# Designing a nanobody against glutaredoxin

The target was a glutaredoxin from Gammaproteobacteria.

Target sequence: MTGSAKVTVYTSAFCPYCIWAKRLLAEKPNIELNEIRIDQEPAQADIMVERSGGRMTVPQIFIGELHIGGYDDMAALDRDGRLDPILKESAEADG

Starting nanobody, numbered sequentially along the chain: EVQLVESGGGVVQPGGSLRLSCVASRILSSNSIMAWYRQTPGNQRDWLATIASEGWTEYADSVKGRFTVSRDNAKNTVYLQMNSLRPEDTALYYCRDIFGIYWGQGTLVTVSS

This is the structural model for those sequences.
């Protein structure tokens, strides 16, 4: 049985790139998406900044513990055919 | 680092209204996203509302229709207009930039007869 890639997306209200990030991820199979609204959970904003090496923007995307970056970073990986292998490796490690 | 000072709390009867203010220590960026929260003893802070610049707002279901968030960037101030107050709205109220690190002392709202 194949596991799911655990993907965490930090978001906030009124964030168009957050919508685009979630839309891209929704097209991928075997994703366990965990959205963290940092405006609703302010302690999570501090955690996002620490995990991202100081980035104070949303979205921030993590596959497992791997920091992908923001939407532009993820979209570039997807265009280069590099996102799907990362997701598959994360799902297999979990499963 | 922007520090924010909440004020405007007090004692009101059920059904009453209050307007809270949150004054920033430096000019609020037009791109800042500000939020209001409240806390009762023994509980975590609950999110109430988020405001981006120029009237983009979102509310928690528990306060939608009763509370209105607004901002006046010229005064470095965010407001929370609270109407139709209920005893369960009794709490310490805070505002913060969503990327902020520190909490102010808050402003106490007590709704009782």
């Amino acid at each position: 049985m194949t596991g799911s890639a655990k993907v965490t997306v930090y978001t906030s209200a009124f964030c168009p790139y957050c919508i685009w990030a979630k839309r891209l991820l929704a097209e991928k199979p075997n994703i366990e998406l965990n959205e963290i609204r940092i405006d609703q959970e302010p302690a999570q904003a501090d955690i996002m900044v620490e995990r991202s090496g100081g980035r104070m923007t949303v979205p921030q995307i993590f596959i497992g513990e791997l920091h992908i970056g923001g939407y532009d970073d993820m979209a570039a990986l997807d265009r280069d055919g590099r996102l799907d292998p990362i997701l598959k490796e994360s799902a297999e490690a979990d499963g | 680092e922007v520090q924010l000072v909440e004020s405007g709390g007090g004692v009101v009867q059920p059904g009453g209204s209050l307007r809270l203010s949150c004054v920033a220590s430096r000019i609020l960026s037009s791109n800042s996203i500000m939020a209001w929260y409240r806390q009762t003893p023994g509980n975590q802070r609950d999110w109430l509302a988020t405001i981006a610049s120029e009237g983009w707002t979102e509310y928690a279901d528990s306060v939608k229709g009763r509370f209105t968030v607004s901002r006046d960037n010229a005064k470095n101030t965010v407001y929370l207009q609270m109407n139709s107050l209920r005893p369960e709205d009794t709490a310490l109220y805070y505002c913060r930039d969503i990327f902020g690190i520190y909490w102010g002392q808050g402003t106490l709202v007590t709704v009782s007869s």

All structures and outcomes here were computed, with each verdict resting on a modelled interface and none on a laboratory measurement.

## Trial 1: R96L and F99V

The CDR3 mutations R96L and F99V produced a large predicted loss against the starting design, which remained the incumbent (the best design so far). The binder's F99 had rested against the target's loop residues I38, M56, T57 and V58, while R96 only grazed the target's P42. The variant could not be placed reliably, so its contacts were unknown. Valine may have been too short to cover that largely nonpolar patch, although the loss of arginine could also have mattered.

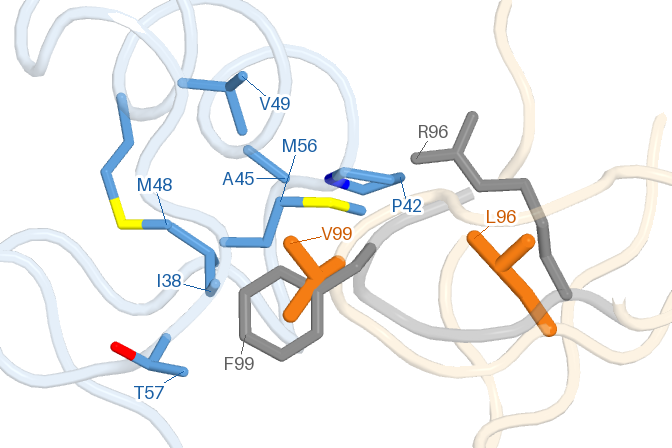
F99V and R96L near the target's I38, P42, M56 and T57, with old side chains in gray, new ones in orange and target residues in blue. Each close-up shows one of several predicted models, with close polar atoms joined by dashes; the discussion ignores those that don't recur across predictions.

## Trial 2: T50W and E58W

With T50W and E58W in CDR2, predicted binding was sharply reduced, and both were discarded. The binder's T50 had touched the target's A13 and hydrogen-bonded to its D39. E58 had formed a salt bridge with R37, on a target strand, despite lying near the like-charged D39. No dependable complex emerged for the variant. Two bulky tryptophans probably crowded this polar site while removing its hydroxyl and carboxylate partners.

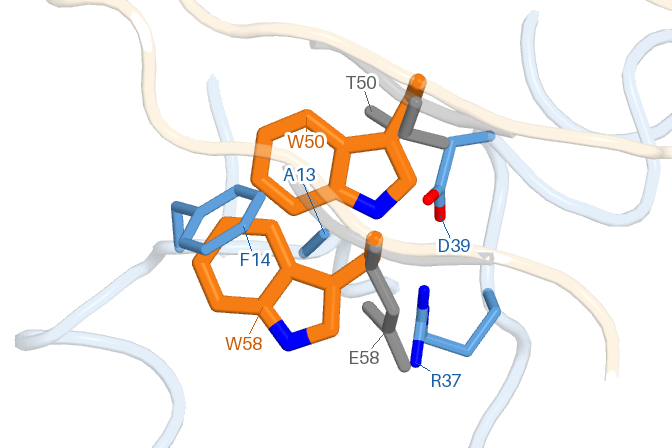
T50W and E58W, laid onto the earlier design's pose, beside the target's A13, F14, R37 and D39.

## Trial 3: E58L and I98Y

Pairing E58L in CDR2 with I98Y in CDR3 was predicted to be very damaging, and the incumbent stayed. The variant's position on the target was uncertain. Leucine could not replace the salt bridge to the target's R37, and tyrosine may have been too large for the spot where the binder's I98 lay against the target's D39.

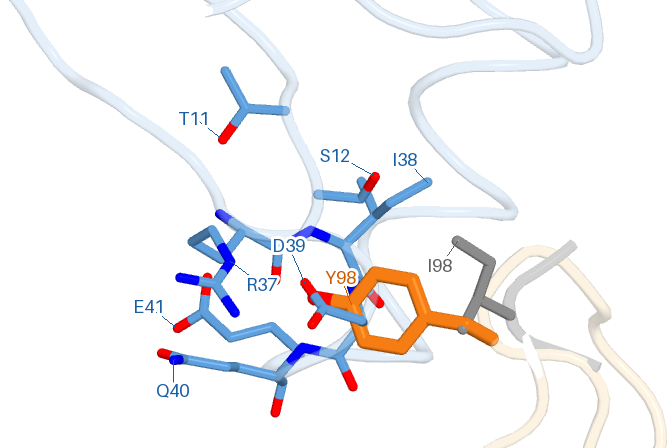
I98Y, overlaid on the earlier design's pose, near the target's S12, R37, I38, D39 and Q40.

## Trial 4: W56Y and T57A

The variant carrying W56Y and T57A in CDR2 was expected to be a stronger binder, and it became the incumbent. Like the tryptophan before it, the binder's Y56 packed against F14, on a target loop. The binder's T57 had made no lasting contact, whereas A57 brushed F14, and the unchanged T50 now reached that ring too. The smaller side chains may have let CDR2 settle more closely around F14, but neither mutation could be credited alone.

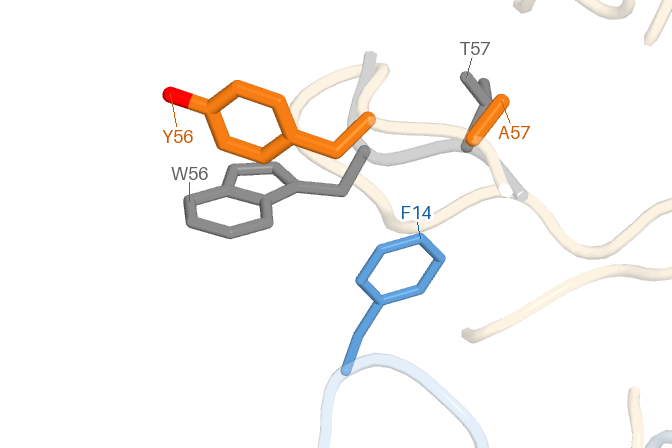
W56Y and T57A beside the target's F14.

## Trial 5: I51F, A52N and F99H

I51F and A52N in CDR2, together with F99H in CDR3, brought a predicted gain, and all three were carried forward. Position 51 still only skimmed the target's F14, and N52 leaned on it as alanine had. The binder's I33, in CDR1, newly joined the packing around this ring.

At position 99, phenylalanine had covered the target's I38, M48, M56, T57 and V58. Histidine exchanged that broad contact for a hydrogen bond to the backbone of M56, something a phenylalanine side chain cannot form. The gain could have come from this bond, the fuller enclosure of F14, or both.

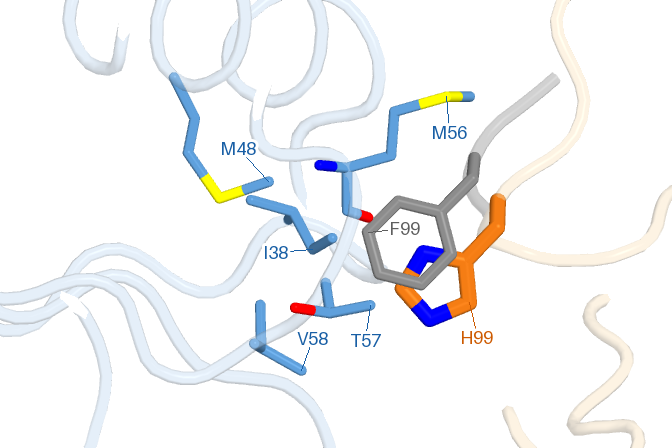
F99H with the target's I38, M48, M56, T57 and V58.

## Trial 6: T50D and N52V

T50D and N52V were predicted to be strongly harmful and were not kept. The binder's V52 maintained contact with the target's F14. D50 gained a salt bridge to the target's R37, but lost threonine's hydrogen bond to D39 and its packing on A13 and F14. It also pressed a negative charge against D39. The new salt bridge may not have compensated for turning a hydrogen bond into a repulsion.

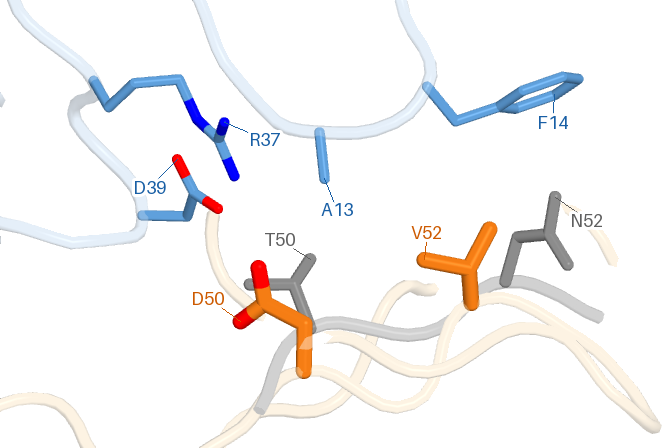
T50D and N52V near the target's A13, F14, R37 and D39.

## Trial 7: Y56R, A57T and I101L

Combining Y56R and A57T in CDR2 with I101L in CDR3 greatly reduced predicted binding, so the incumbent held. The modelling found no trustworthy arrangement for the variant. Arginine replaced a ring that had packed on the target's F14 with a flexible, charged chain, and threonine reversed a change from trial 4. The binder's I101 had lacked stable target contacts, which made the CDR2 changes the more plausible cause.

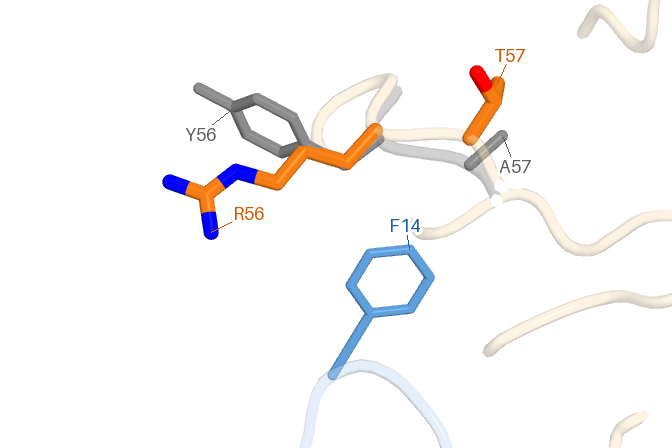
Y56R and A57T next to the target's F14.

## Trial 8: F51I, Y56F and R96W

A steep predicted loss followed F51I, Y56F and R96W, and the set was dropped. The variant had no well-defined binding mode. The binder's F51 and R96 had touched the target's F14 and P42 only lightly, and phenylalanine preserved the ring at position 56. The old contacts therefore explained little of the loss.

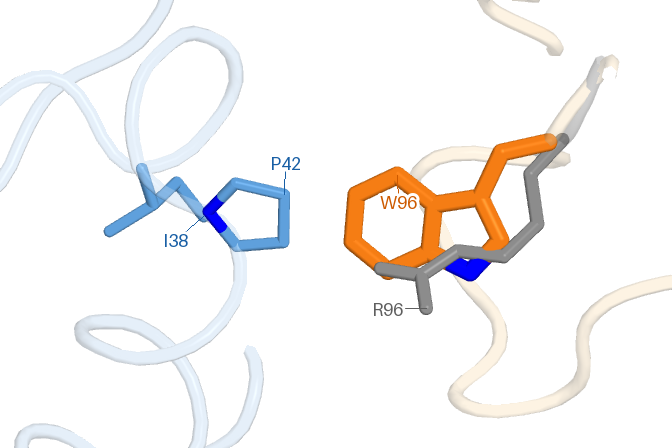
R96W, superimposed on the earlier design's pose, near the target's I38 and P42.

## Trial 9: I33V, F51I and Y56Q

With I33V, F51I and Y56Q, the nanobody was expected to be a much weaker binder, and the incumbent was retained. All three positions had bordered the target's F14, position 51 only marginally. The variant's placement was unresolved, but shortening I33 and removing two aromatic rings plausibly left too little surface to hold F14.

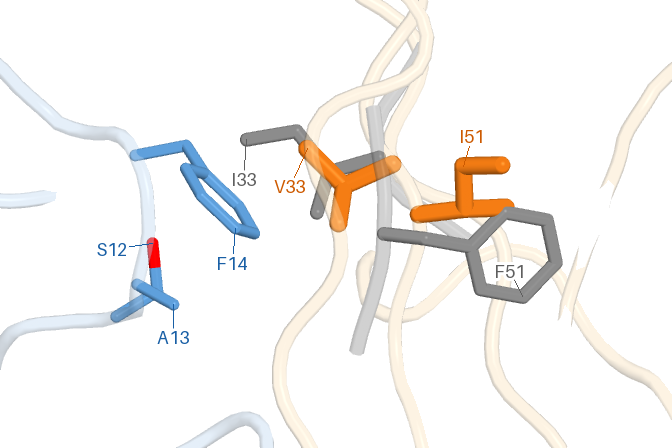
I33V and F51I, laid onto the earlier design's pose, with the target's S12, A13 and F14.

## Trial 10: Y56V and E58D

Y56V and E58D were predicted to be highly damaging and were set aside. No reliable complex was obtained. Valine offered the target's F14 much less surface than tyrosine had. Aspartate kept the charge of the binder's E58 but was one carbon shorter, perhaps too short to pair as well with the target's R37.

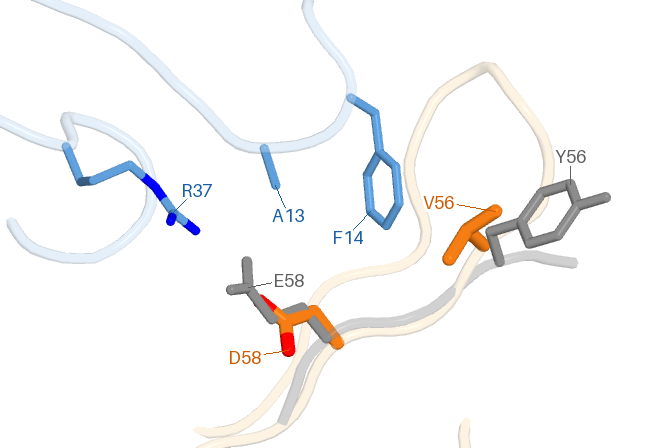
E58D and Y56V, overlaid on the earlier design's pose, near the target's A13, F14 and R37.

## Trial 11: I33M and N52Q

After I33M and N52Q, predicted binding was reduced, though less severely than in the earlier losses, and the incumbent remained. The binder's I33 and N52 had both sat firmly against the target's F14. M33 merely brushed the target's S12, A13 and F14, and Q52 only skimmed F14. The binder's T50 also lost its packing on the ring. Longer, more flexible side chains apparently loosened the fit.

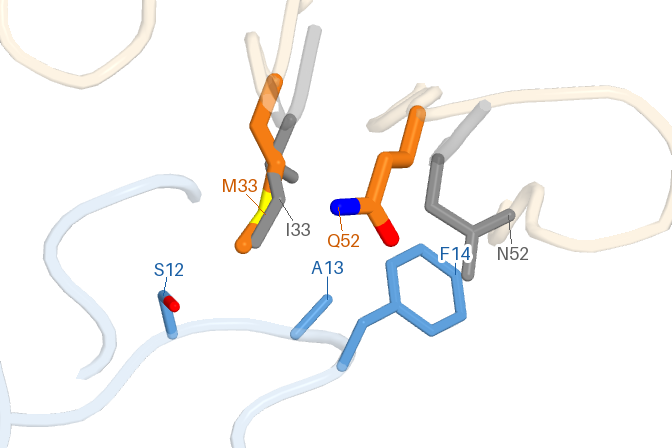
I33M and N52Q beside the target's S12, A13 and F14.

## Trial 12: N52A and Y56I

N52A with Y56I gave a large predicted loss, and neither was adopted. Both new side chains still packed against the target's F14, so the contacts alone did not account for the result. Alanine had occupied position 52 in earlier incumbents, which cast more suspicion on isoleucine, a branched side chain without tyrosine's flat face.

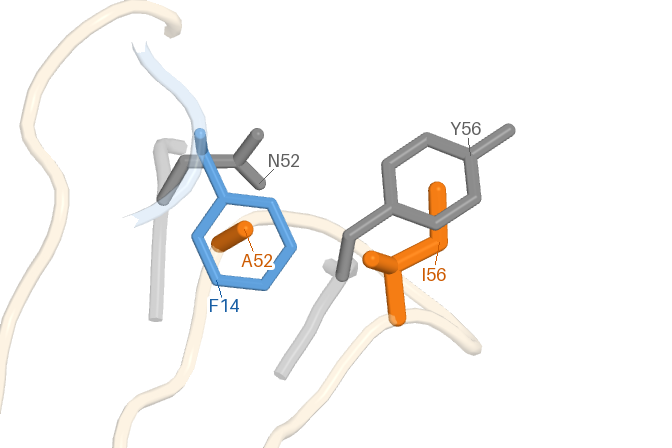
N52A and Y56I with the target's F14.

## Trial 13: N52V and I98A

The combination of N52V and I98A was predicted to be very harmful, leaving the incumbent in place. The variant could not be positioned with confidence. Alanine removed most of the side chain that had rested on the target's D39, possibly leaving a gap. Valine at position 52, by the target's F14, had also featured in the loss of trial 6, so it could have shared the blame.

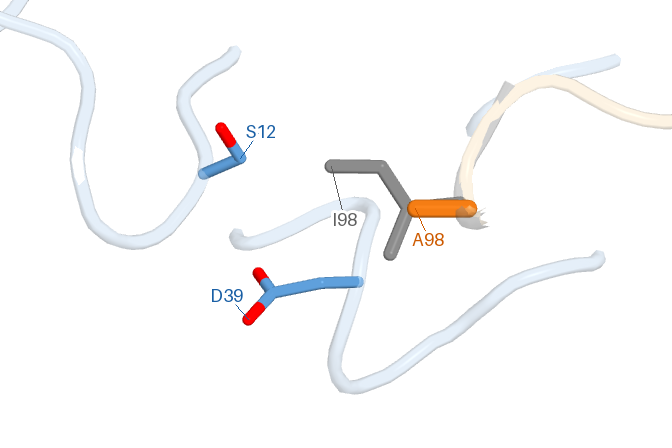
I98A, superimposed on the earlier design's pose, near the target's S12 and D39.

## Trial 14: E58D and I98D

Predicted binding fell steeply with E58D and I98D, and both were rejected. The modelled complex was too uncertain to show new contacts. I98D put a carboxylate where a nonpolar side chain had touched the target's acidic D39, inviting repulsion. E58D again shortened the binder's reach toward the target's R37.

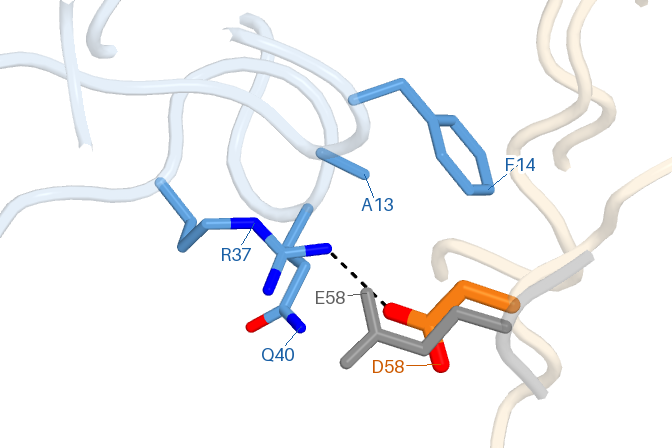
E58D near the target's A13, F14, R37 and Q40.

## Trial 15: E58Y, R96S and H99M

The variant with E58Y, R96S and H99M was expected to be a far weaker binder and did not replace the incumbent. It found no convincing position on the target. Tyrosine could not form the salt bridge to the target's R37, and methionine could not repeat histidine's hydrogen bond to the target's M56 backbone. Either might have mattered, as might removing R96 despite its slight contact with the target's P42.

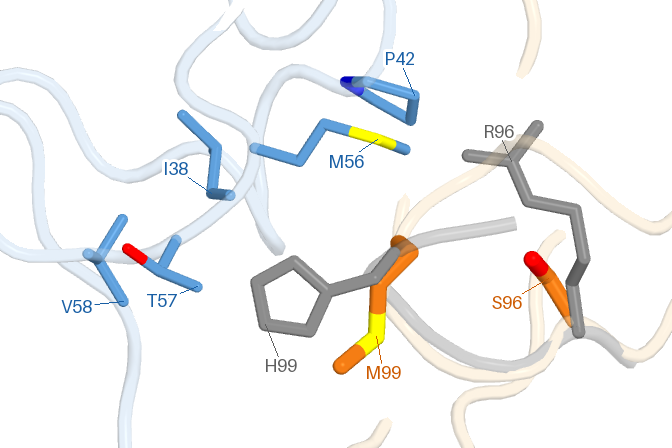
H99M and R96S, laid onto the earlier design's pose, with the target's I38, P42, M56, T57 and V58.

## Trial 16: I33A, F51W and N52T

I33A, F51W and N52T together caused a major predicted loss and were discarded. The variant's binding mode was unclear. The binder's I33 and N52 had packed on the target's F14, with F51 at the fringe. Alanine probably withdrew support from that ring, while the bulkier tryptophan and branched threonine may have reshaped CDR2.

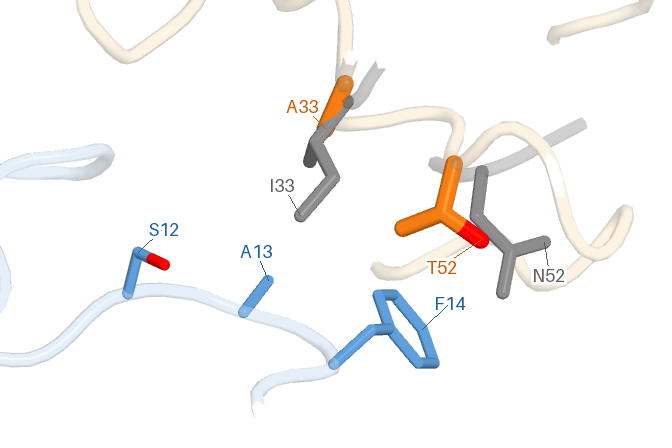
I33A and N52T near the target's S12, A13 and F14.

## Trial 17: G100T and I101L

G100T and I101L in CDR3 were predicted to be advantageous, and this variant became the incumbent. Neither original residue had held a steady target contact, and T100 made none either. L101, however, lay against A45, D46 and V49 on a target helix and against the target's M56. Leucine suited this mostly nonpolar surface, and the added packing plausibly drove the gain. Threonine might have helped by restricting the loop's flexibility. I101L had also been part of the loss in trial 7, a reminder that a combined outcome does not judge each mutation.

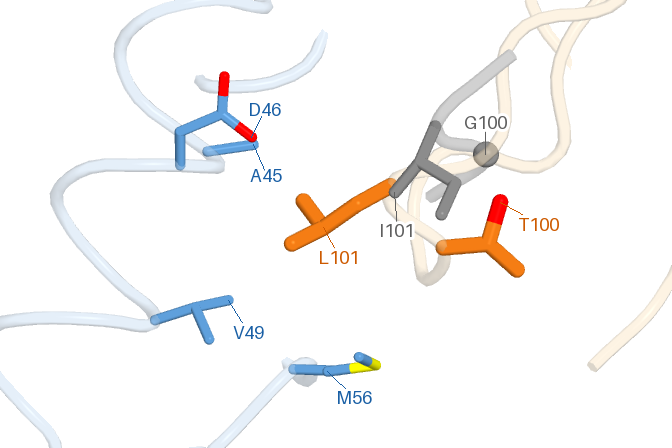
I101L and G100T with the target's A45, D46, V49 and M56.

## Trial 18: N52G, Y56F and H99F

N52G, Y56F and H99F markedly reduced predicted binding, so the incumbent stood. F56 still packed on the target's F14, but G52 scarcely reached it, and the binder's I33 lost its packing there.

In the incumbent, H99 had only light contact with the target's M56, T57 and V58. F99 packed against these and against I38 and M48, yet the binder's L101 lost the target's A45 and V49. More contact at one position apparently did not offset the looser fit at F14 and the helix.

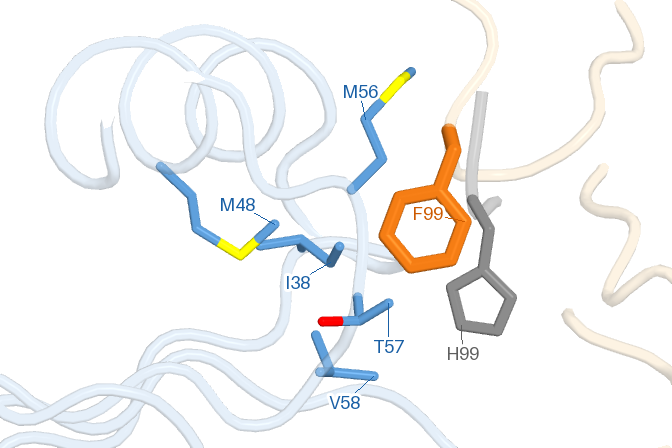
H99F beside the target's I38, M48, M56, T57 and V58.

## Trial 19: N52E and I98T

N52E and I98T led to a large predicted loss and were not retained. The binder's E52 still met the target's F14, and T98 still met its D39, so the contacts gave no clear explanation. A charge beside an aromatic ring may have been costly, as may a smaller, more polar side chain at position 98.

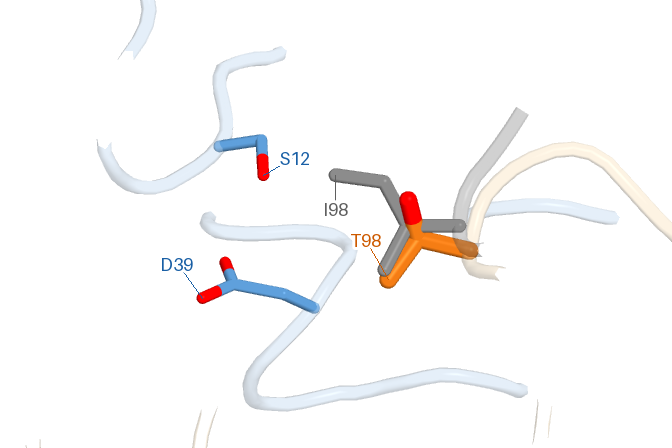
I98T near the target's S12 and D39.

## The final design

The best design came from trial 17 and carried I51F, A52N, W56Y, T57A, F99H, G100T and I101L. It was expected to be a much stronger binder than the starting nanobody, and its interface was modelled with confidence.

Final sequence: EVQLVESGGGVVQPGGSLRLSCVASRILSSNSIMAWYRQTPGNQRDWLATFNSEGYAEYADSVKGRFTVSRDNAKNTVYLQMNSLRPEDTALYYCRDIHTLYWGQGTLVTVSS

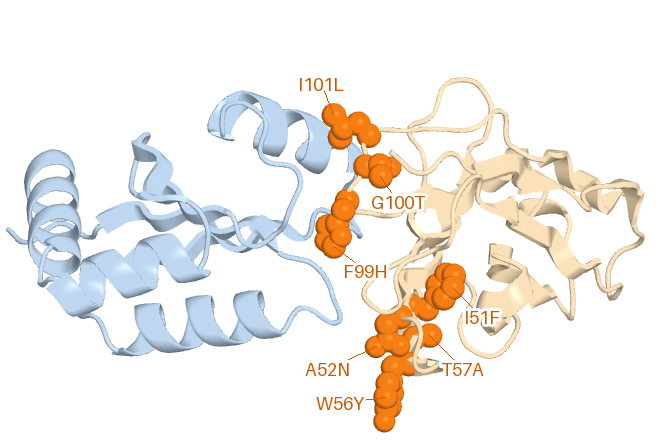
The whole final complex, with the target in pale blue, the binder in pale orange and side chains that differ from the start as orange spheres.

## What this target wants from a binder

The predictions favored a close fit around the target's F14, supplied by the binder's I33, T50, N52 and Y56. Position 56 did best with tyrosine, although tryptophan also packed there, and position 52 with the compact asparagine. Variants that shortened or lengthened I33, or replaced Y56 even with phenylalanine, fared worse.

Around the target's R37 and D39, the predictions favored a small hydrogen-bonding threonine at binder position 50, glutamate at 58 for the salt bridge, and a medium-sized nonpolar isoleucine at 98. The framework also contributed, though it was never varied at these positions: Y37 hydrogen-bonded to the target's D39 backbone and touched P42, W47 lay on D39 and Q40, and W103 rested on P42.

In CDR3, the favored design placed leucine at 101, alongside T100, against the target's A45, D46, V49 and M56. H99 was retained but ended with only light contact. Every variant that replaced R96 lost, for reasons its slight contact did not explain.

The predictions argued against acidic or bulky residues at binder positions 50 and 98, against replacing E58, and against loosening the packing on the target's F14. Because every trial combined mutations, these preferences remained inferences about individual positions.